Designing a minibinder against a ComN-like regulator

The target is a ComN-like post-transcriptional regulator from Bacillaceae, possibly a single domain of it. Its site is a largely helical surface with hydrophobic patches and polar edges.

Target sequence: MTAHPYERWHSTLYPFLVSKMEELQLLGYPEATTAEVWSYLLHKKWKKPKEDVFLHQLVQDVMSVSVSGYMTFLTVEAYKAPAFDLKGLT

Starting 86-residue binder: MSEEQRRELERLERQERETLEQFSRDLEQLKEDFLRLMEEARRGGGPSPEEVEREYLKSVQEIRRVRLIFSRIMARMMRRVLRRSQ

Computed backbone of the complex, before any changes:
């Protein structure tokens, strides 16, 4: 399992992740978390990371996360996950 | 103010300082890139000198705007830590 090249930016970007999470919560998604925003960035937006990147470019990527893109990603990831019988899914 | 609050404020202040330093590093790198690209443009390579300057100024303005947004976010986070003592 190989760590994403941008993992080292998590702490630097964290204030922006919090801000984005709060935006999503205000828009009607109270269960949004910084971890989910971060996962979306790593697996979708930064699927092909660049070696030479500026902090301001990463910040723009975080701030540009749309509600629709975020929700589509979470929906797709839910369909890929193994079924959970523990919550009484019958 | 509790010891837990003081540690969190110190963490936020350190994070603010380090992040602002990184924005400063971005600005310095952009200046170095601008000077190199301008020299190439004057030799007839790549975009015109006017295009190089326009992209540089646009990038600097973007960093300054993002830095302002960051400062406002950090201030809000610090205020929230202080309010939790109430």
């Amino acid at each position: 399992m190989t760590a994403h090249p941008y993992e080292r930016w998590h702490s630097t970007l964290y204030p922006f992740l919090v801000s984005k999470m709060e935006e999503l919560q205000l828009l009607g998604y109270p269960e949004a978390t910084t971890a989910e925003v971060w996962s979306y960035l790593l697996h979708k937006k930064w699927k092909k990371p660049k070696e030479d990147v500026f902090l301001h470019q990463l910040v723009q990527d975080v701030m540009s996360v749309s509600v629709s893109g975020y929700m589509t990603f979470l929906t797709v990831e839910a369909y890929k996950a193994p079924a959970f019988d523990l919550k009484g899914l019958t | 103010m509790s010891e837990e609050q003081r540690r969190e404020l110190e963490r936020l202040e350190r994070q603010e300082r380090e992040t602002l330093e990184q924005f400063s590093r971005d600005l310095e790198q952009l200046k170095e890139d601008f000077l190199r690209l301008m020299e190439e443009a004057r030799r007839g390579g790549g975009p015109s000198p006017e295009e190089v300057e326009r992209e540089y100024l646009k990038s600097v303005q973007e960093i300054r705007r993002v830095r302002l947004i960051f400062s406002r976010i950090m201030a809000r986070m610090m205020r929230r830590v202080l309010r939790r003592s109430q």

All structures and binding effects here are computed rather than measured. The binder's first helix lies against target W9, S11, T12, P15, F54 and L55, and its second against target P15, F16, S19, E22, H56, V59 and Q60. Substitutions are always in the binder. Each variant is compared with the parent sequence, the best design so far, and is discarded unless stated otherwise.

Is binding gained or reduced with Q22L and D33N? Prediction: Greatly reduced. In the parent, Q22 rests against target W9 and L55, while D33 grazes target F54. The variant has no reliable docked arrangement, so the lost amide and lost charge cannot be judged separately.

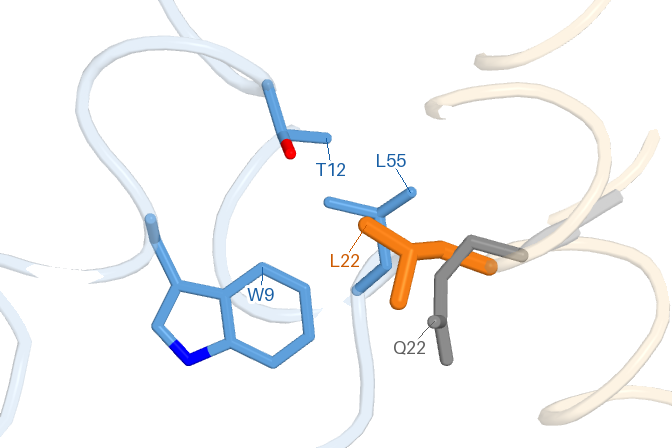
Q22L overlaid on the parent's pose near target W9, T12 and L55, with the old side chain gray, the new one orange and target residues blue. In every panel, a dashed line is a polar contact in that particular model; the text follows the consensus of the predictions, so the two can differ.

Do F23Y and F70Y hurt binding? Prediction: Yes, severely. Position 23 still meets target L55, and position 70 still meets target P15 and F16. The contacts do not explain the loss, though the added hydroxyls may be costly to bury against nonpolar surfaces.

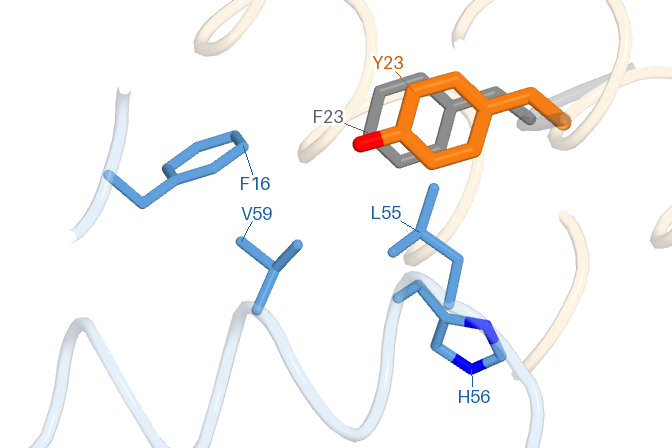
F23Y beside target F16, L55, H56 and V59.

How would you describe the impact of F70M and I73Y? Prediction: Strongly negative, most likely. Both original residues cover target P15 and F16, with I73 also reaching target S19. No dependable pose remains, perhaps because a flexible chain and a bulky ring fit this patch poorly.

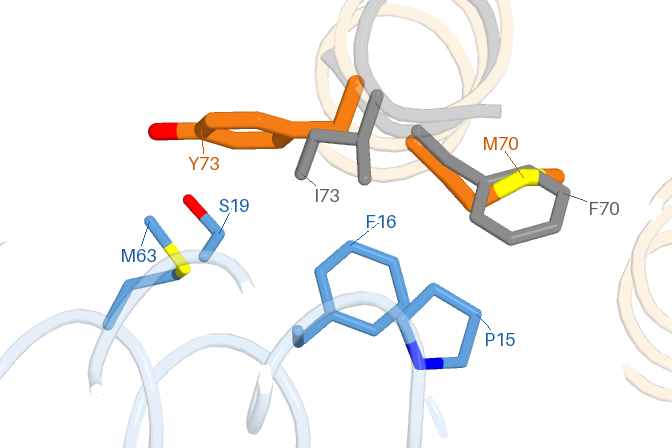
I73Y and F70M near target P15, F16, S19 and M63.

Are S59G and E62G enhancing, neutral or detrimental? Prediction: Enhancing. S59 has no lasting contact, while E62 lies against target H56 and Q60. The glycines only skim this area, but binder V66 gains target H56 as binder F70 loses target P15. Removing side chains may let the second helix settle closer. This variant becomes the parent sequence.

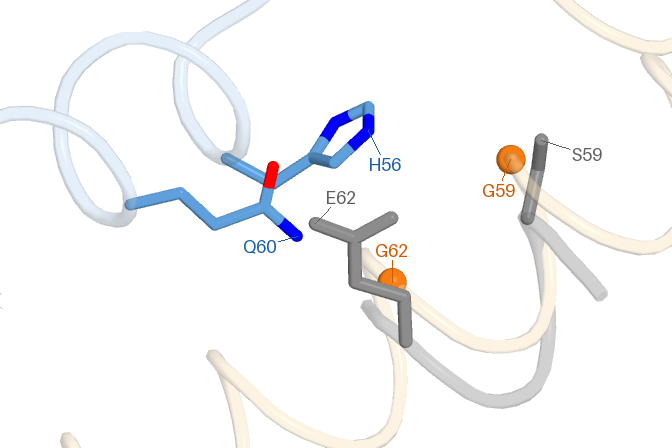
E62G and S59G beside target H56 and Q60.

Is binding gained or reduced with D33N and G62E? Prediction: Sharply reduced. D33 only brushes target F54, as G62 does target H56 and Q60, yet the variant has no convincing pose. Glutamate at 62 docks in the starting design, so suspicion falls on D33N, which also appears in the first variant.

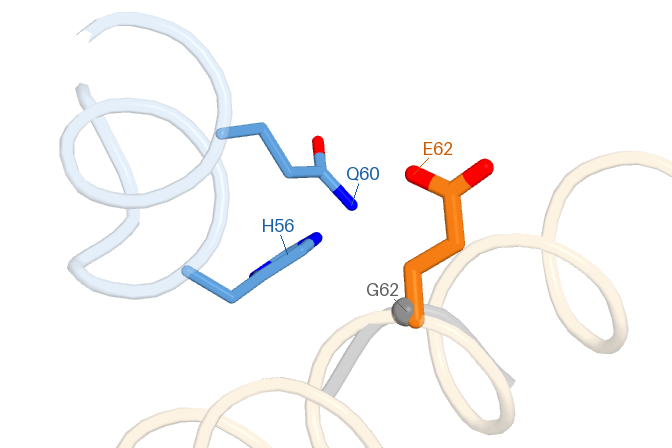
G62E overlaid on the parent's pose near target H56 and Q60.

Do D26E and L30A hurt binding? Prediction: No, it is essentially unchanged. The longer E26 keeps the contact with target F54 and the hydrogen bond to target L55's backbone, and adds bonds to target H56. A30 gives up leucine's contact with target F54, so gain and loss may cancel.

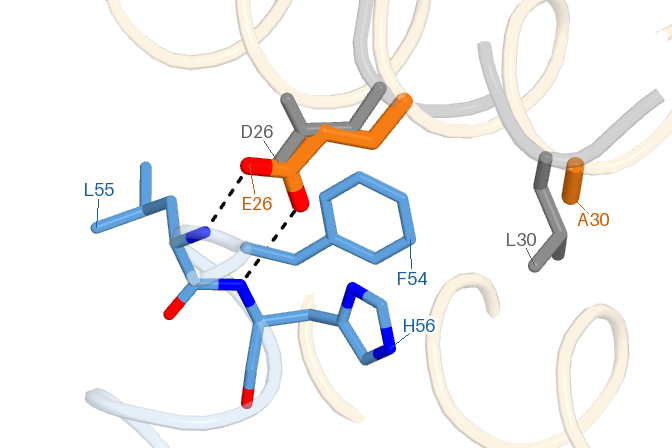
D26E and L30A beside target F54, L55 and H56.

What is the impact of G62E and V66A? Prediction: Very negative, most likely. V66 sits against target F16, H56 and V59, and the variant cannot be placed with confidence. Alanine may leave a hollow there, while glutamate may crowd target H56 and Q60.

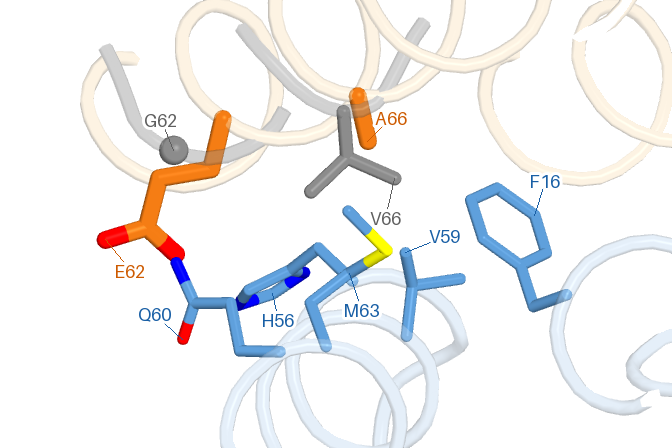
V66A and G62E near target F16, H56, V59, Q60 and M63.

How do I63V and S85G classify for affinity? Prediction: Enhancing. Valine keeps isoleucine's contact with target H56, and position 85 stays clear of the target. Binder F23 now reaches target V59, and binder D26 adds a hydrogen bond to target H56's backbone, suggesting that the smaller valine allows closer seating. This variant becomes the parent sequence.

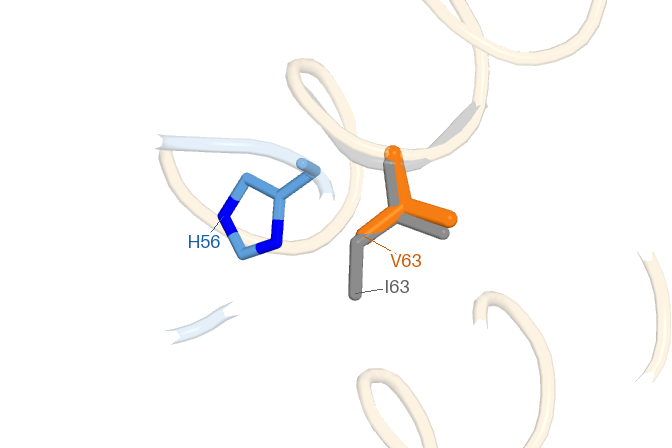
I63V beside target H56.

Is binding gained or reduced with E13D and F23L? Prediction: Reduced. Position 13 has no stable contact either way. F23 spans target L55, H56 and V59, whereas leucine reaches only L55. That shrunken coverage is the likelier cause, despite binder I69 gaining target F16.

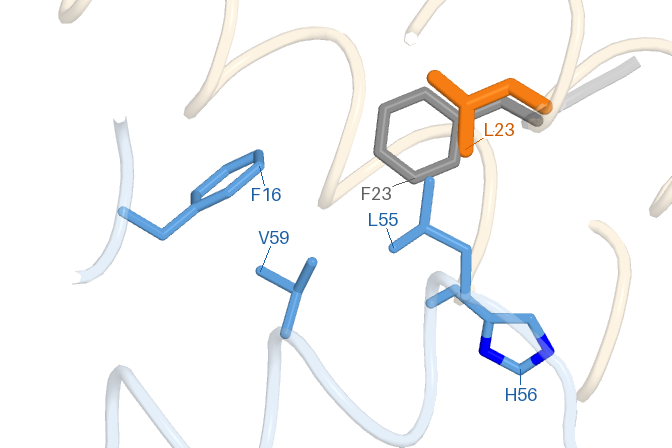
F23L near target F16, L55, H56 and V59.

Do F23R and R65N hurt binding? Prediction: Yes, badly, leaving no reliable pose. R65 is only in glancing contact with target Q60, so the likelier problem is replacing the F23 ring with a charge beside nonpolar target L55 and V59.

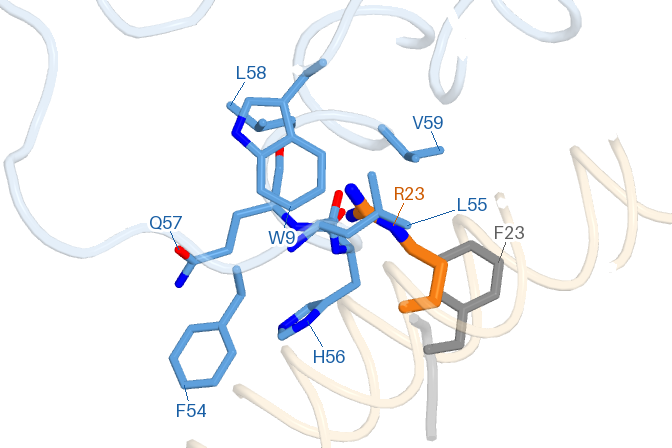
F23R overlaid on the parent's pose near target L55, H56 and V59.

How would you describe the impact of F70L and M77L? Prediction: Strongly negative, most likely. F70 lies on target P15 and F16, and M77 on target P15. Both replacements are hydrophobic, yet docking becomes uncertain, which hints that shape matters here.

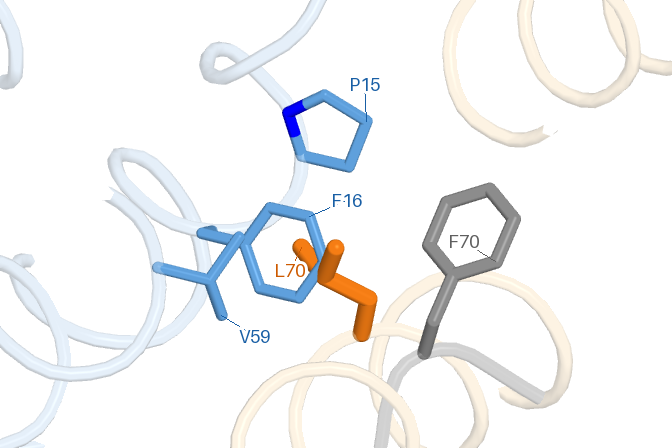
F70L overlaid on the parent's pose near target P15, F16 and V59.

Are Q22L and F70L enhancing, neutral or detrimental? Prediction: Enhancing. Q22 by now only grazes target W9 and L55, whereas leucine makes a firm nonpolar contact with L55. L70 keeps target F16 but not P15, and binder I69 gains target F16. Each substitution appears in an earlier losing pair, so those losses probably reflect their partners or the surrounding sequence. This variant becomes the parent sequence.

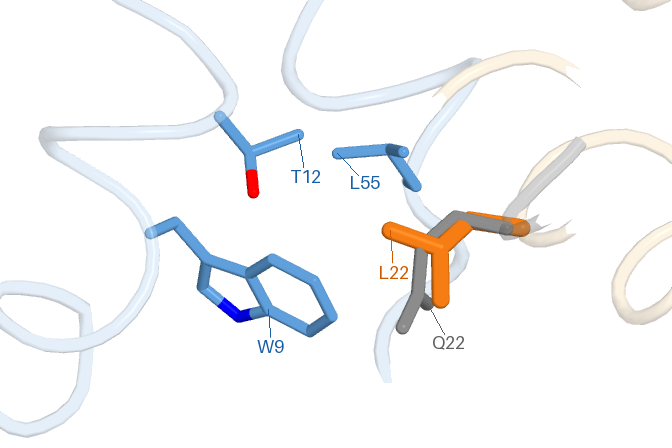
Q22L beside target W9, T12 and L55.

Is binding gained or reduced with G62H and V66Q? Prediction: Reduced. H62 presses on target Q60, which glycine only skims. Q66 keeps valine's contacts with target H56 and V59 and adds hydrogen bonds to target Q60 and the H56 backbone. Binder M77 loses target V18, however, and the new bonds may not repay the added bulk and buried polarity.

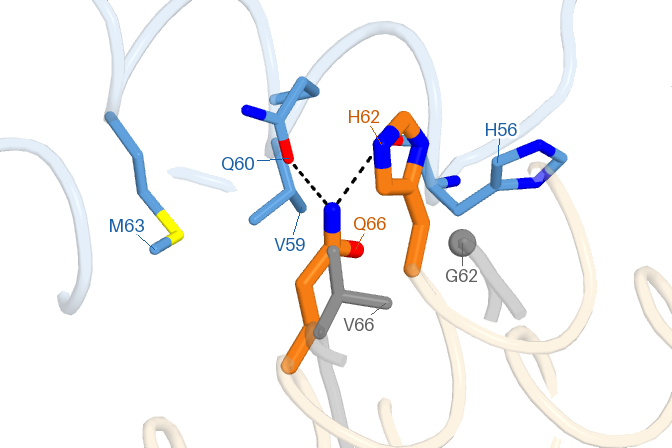
V66Q and G62H near target H56, V59, Q60 and M63.

Do I73D and R80L hurt binding? Prediction: Yes, considerably. Aspartate trades I73's coverage of target P15, F16 and S19 for a hydrogen bond to S19, probably a poor exchange on a mostly hydrophobic patch. L80 also forfeits the salt bridge to target E22.

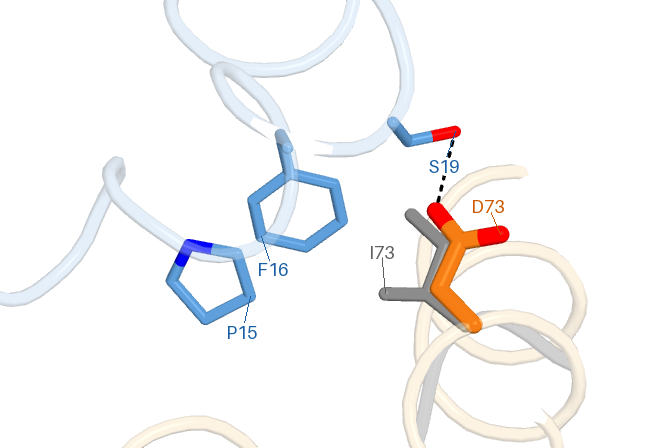
I73D near target P15, F16 and S19.

What is the impact of D26A and L30F? Prediction: Very negative, most likely, with no credible pose. Alanine cannot make D26's hydrogen bonds to target H56 and the backbone of target L55 and H56. Phenylalanine may also be too large where L30 meets target F54.

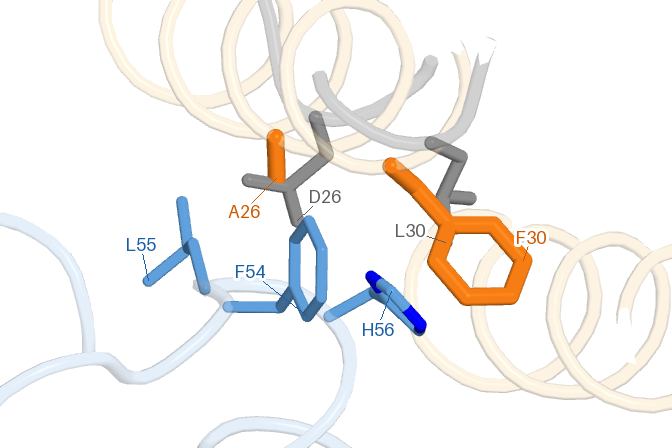
D26A and L30F overlaid on the parent's pose near target F54, L55 and H56.

How do Q29F and R65Y classify for affinity? Prediction: Highly detrimental. Q29 leans on target F54 and R65 brushes target Q60. Aromatic rings at these polar positions leave no dependable pose, and the parent's contacts do not reveal why.

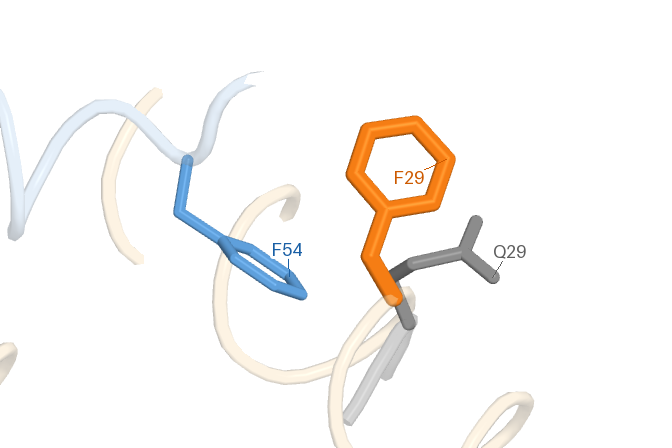
Q29F overlaid on the parent's pose beside target F54.

Is binding gained or reduced with L70A and M77K? Prediction: Greatly reduced. A70 still touches target F16, but lysine hardly reaches target P15, where methionine covers both P15 and V18. Binder Q15 also loses target P15 and its hydrogen bond to target S11's backbone. Less hydrophobic coverage plausibly loosens this end of the interface.

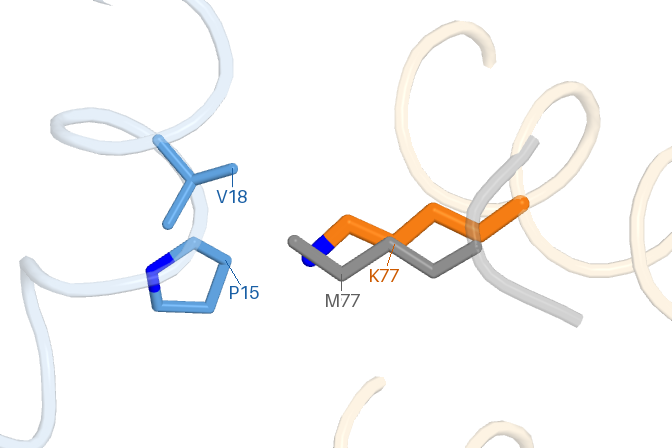
M77K beside target P15 and V18.

Do F23Y and V63Q hurt binding? Prediction: Yes, severely, and docking becomes unreliable. F23 and V63 both contact target H56, with F23 also covering target L55 and V59. Both substitutions add polar groups there, and this further loss with tyrosine suggests that position 23 suits a plain ring.

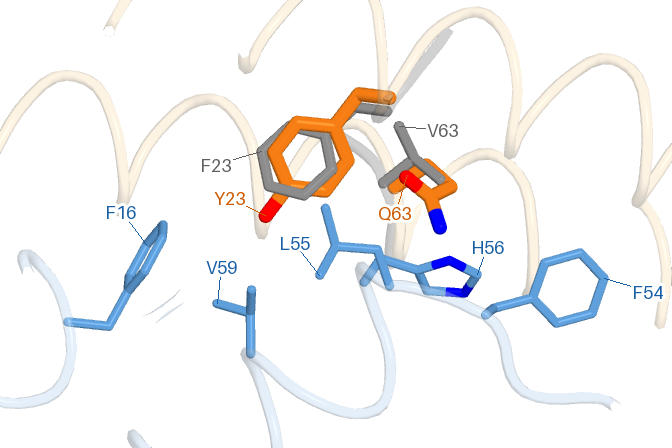
F23Y and V63Q overlaid on the parent's pose near target L55, H56 and V59.

How would you describe the impact of I69V and R80E? Prediction: Negligible, most likely. Valine keeps isoleucine's contacts with target F16 and M63, while E80 loses the salt bridge to target E22. That bridge seems dispensable, which points to I73D as the main cost in the earlier pairing with R80L.

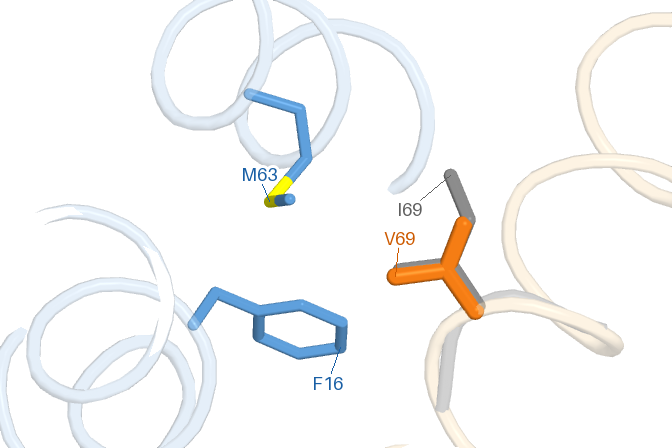
I69V beside target F16 and M63.

The best design carries Q22L, S59G, E62G, I63V, F70L and S85G. It is predicted to bind far better than the starting design, with a confidently modelled interface.

Final sequence: MSEEQRRELERLERQERETLELFSRDLEQLKEDFLRLMEEARRGGGPSPEEVEREYLKGVQGVRRVRLILSRIMARMMRRVLRRGQ

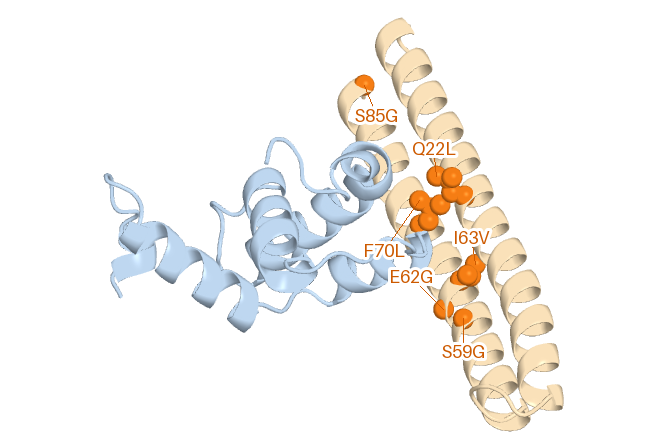
The final complex, with the target pale blue, the binder pale orange and side chains that differ from the start as orange spheres.

The predictions favor hydrophobic coverage of two target patches, though paired substitutions leave individual roles inferred. Around target L55, H56 and V59, they favor binder L22, F23, V63 and V66, with glycines at 59 and 62. Across target P15, F16 and V18, they favor isoleucine or valine at binder position 69, together with L70, I73, M74 and M77. Between the binder and the target's F54 to H56 stretch, they favor an acidic residue at binder position 26 that can accept backbone hydrogen bonds, with Q29 and L30 beside target F54.

The predictions disfavor replacing binder F23, adding bulk at 62, or placing polar or charged groups at 63, 66, 73 and 77, even where new hydrogen bonds form. Binder D33 appears worth keeping, and aromatic additions at 29, 30 and 65 appear risky, while the salt bridge from binder R80 seems optional.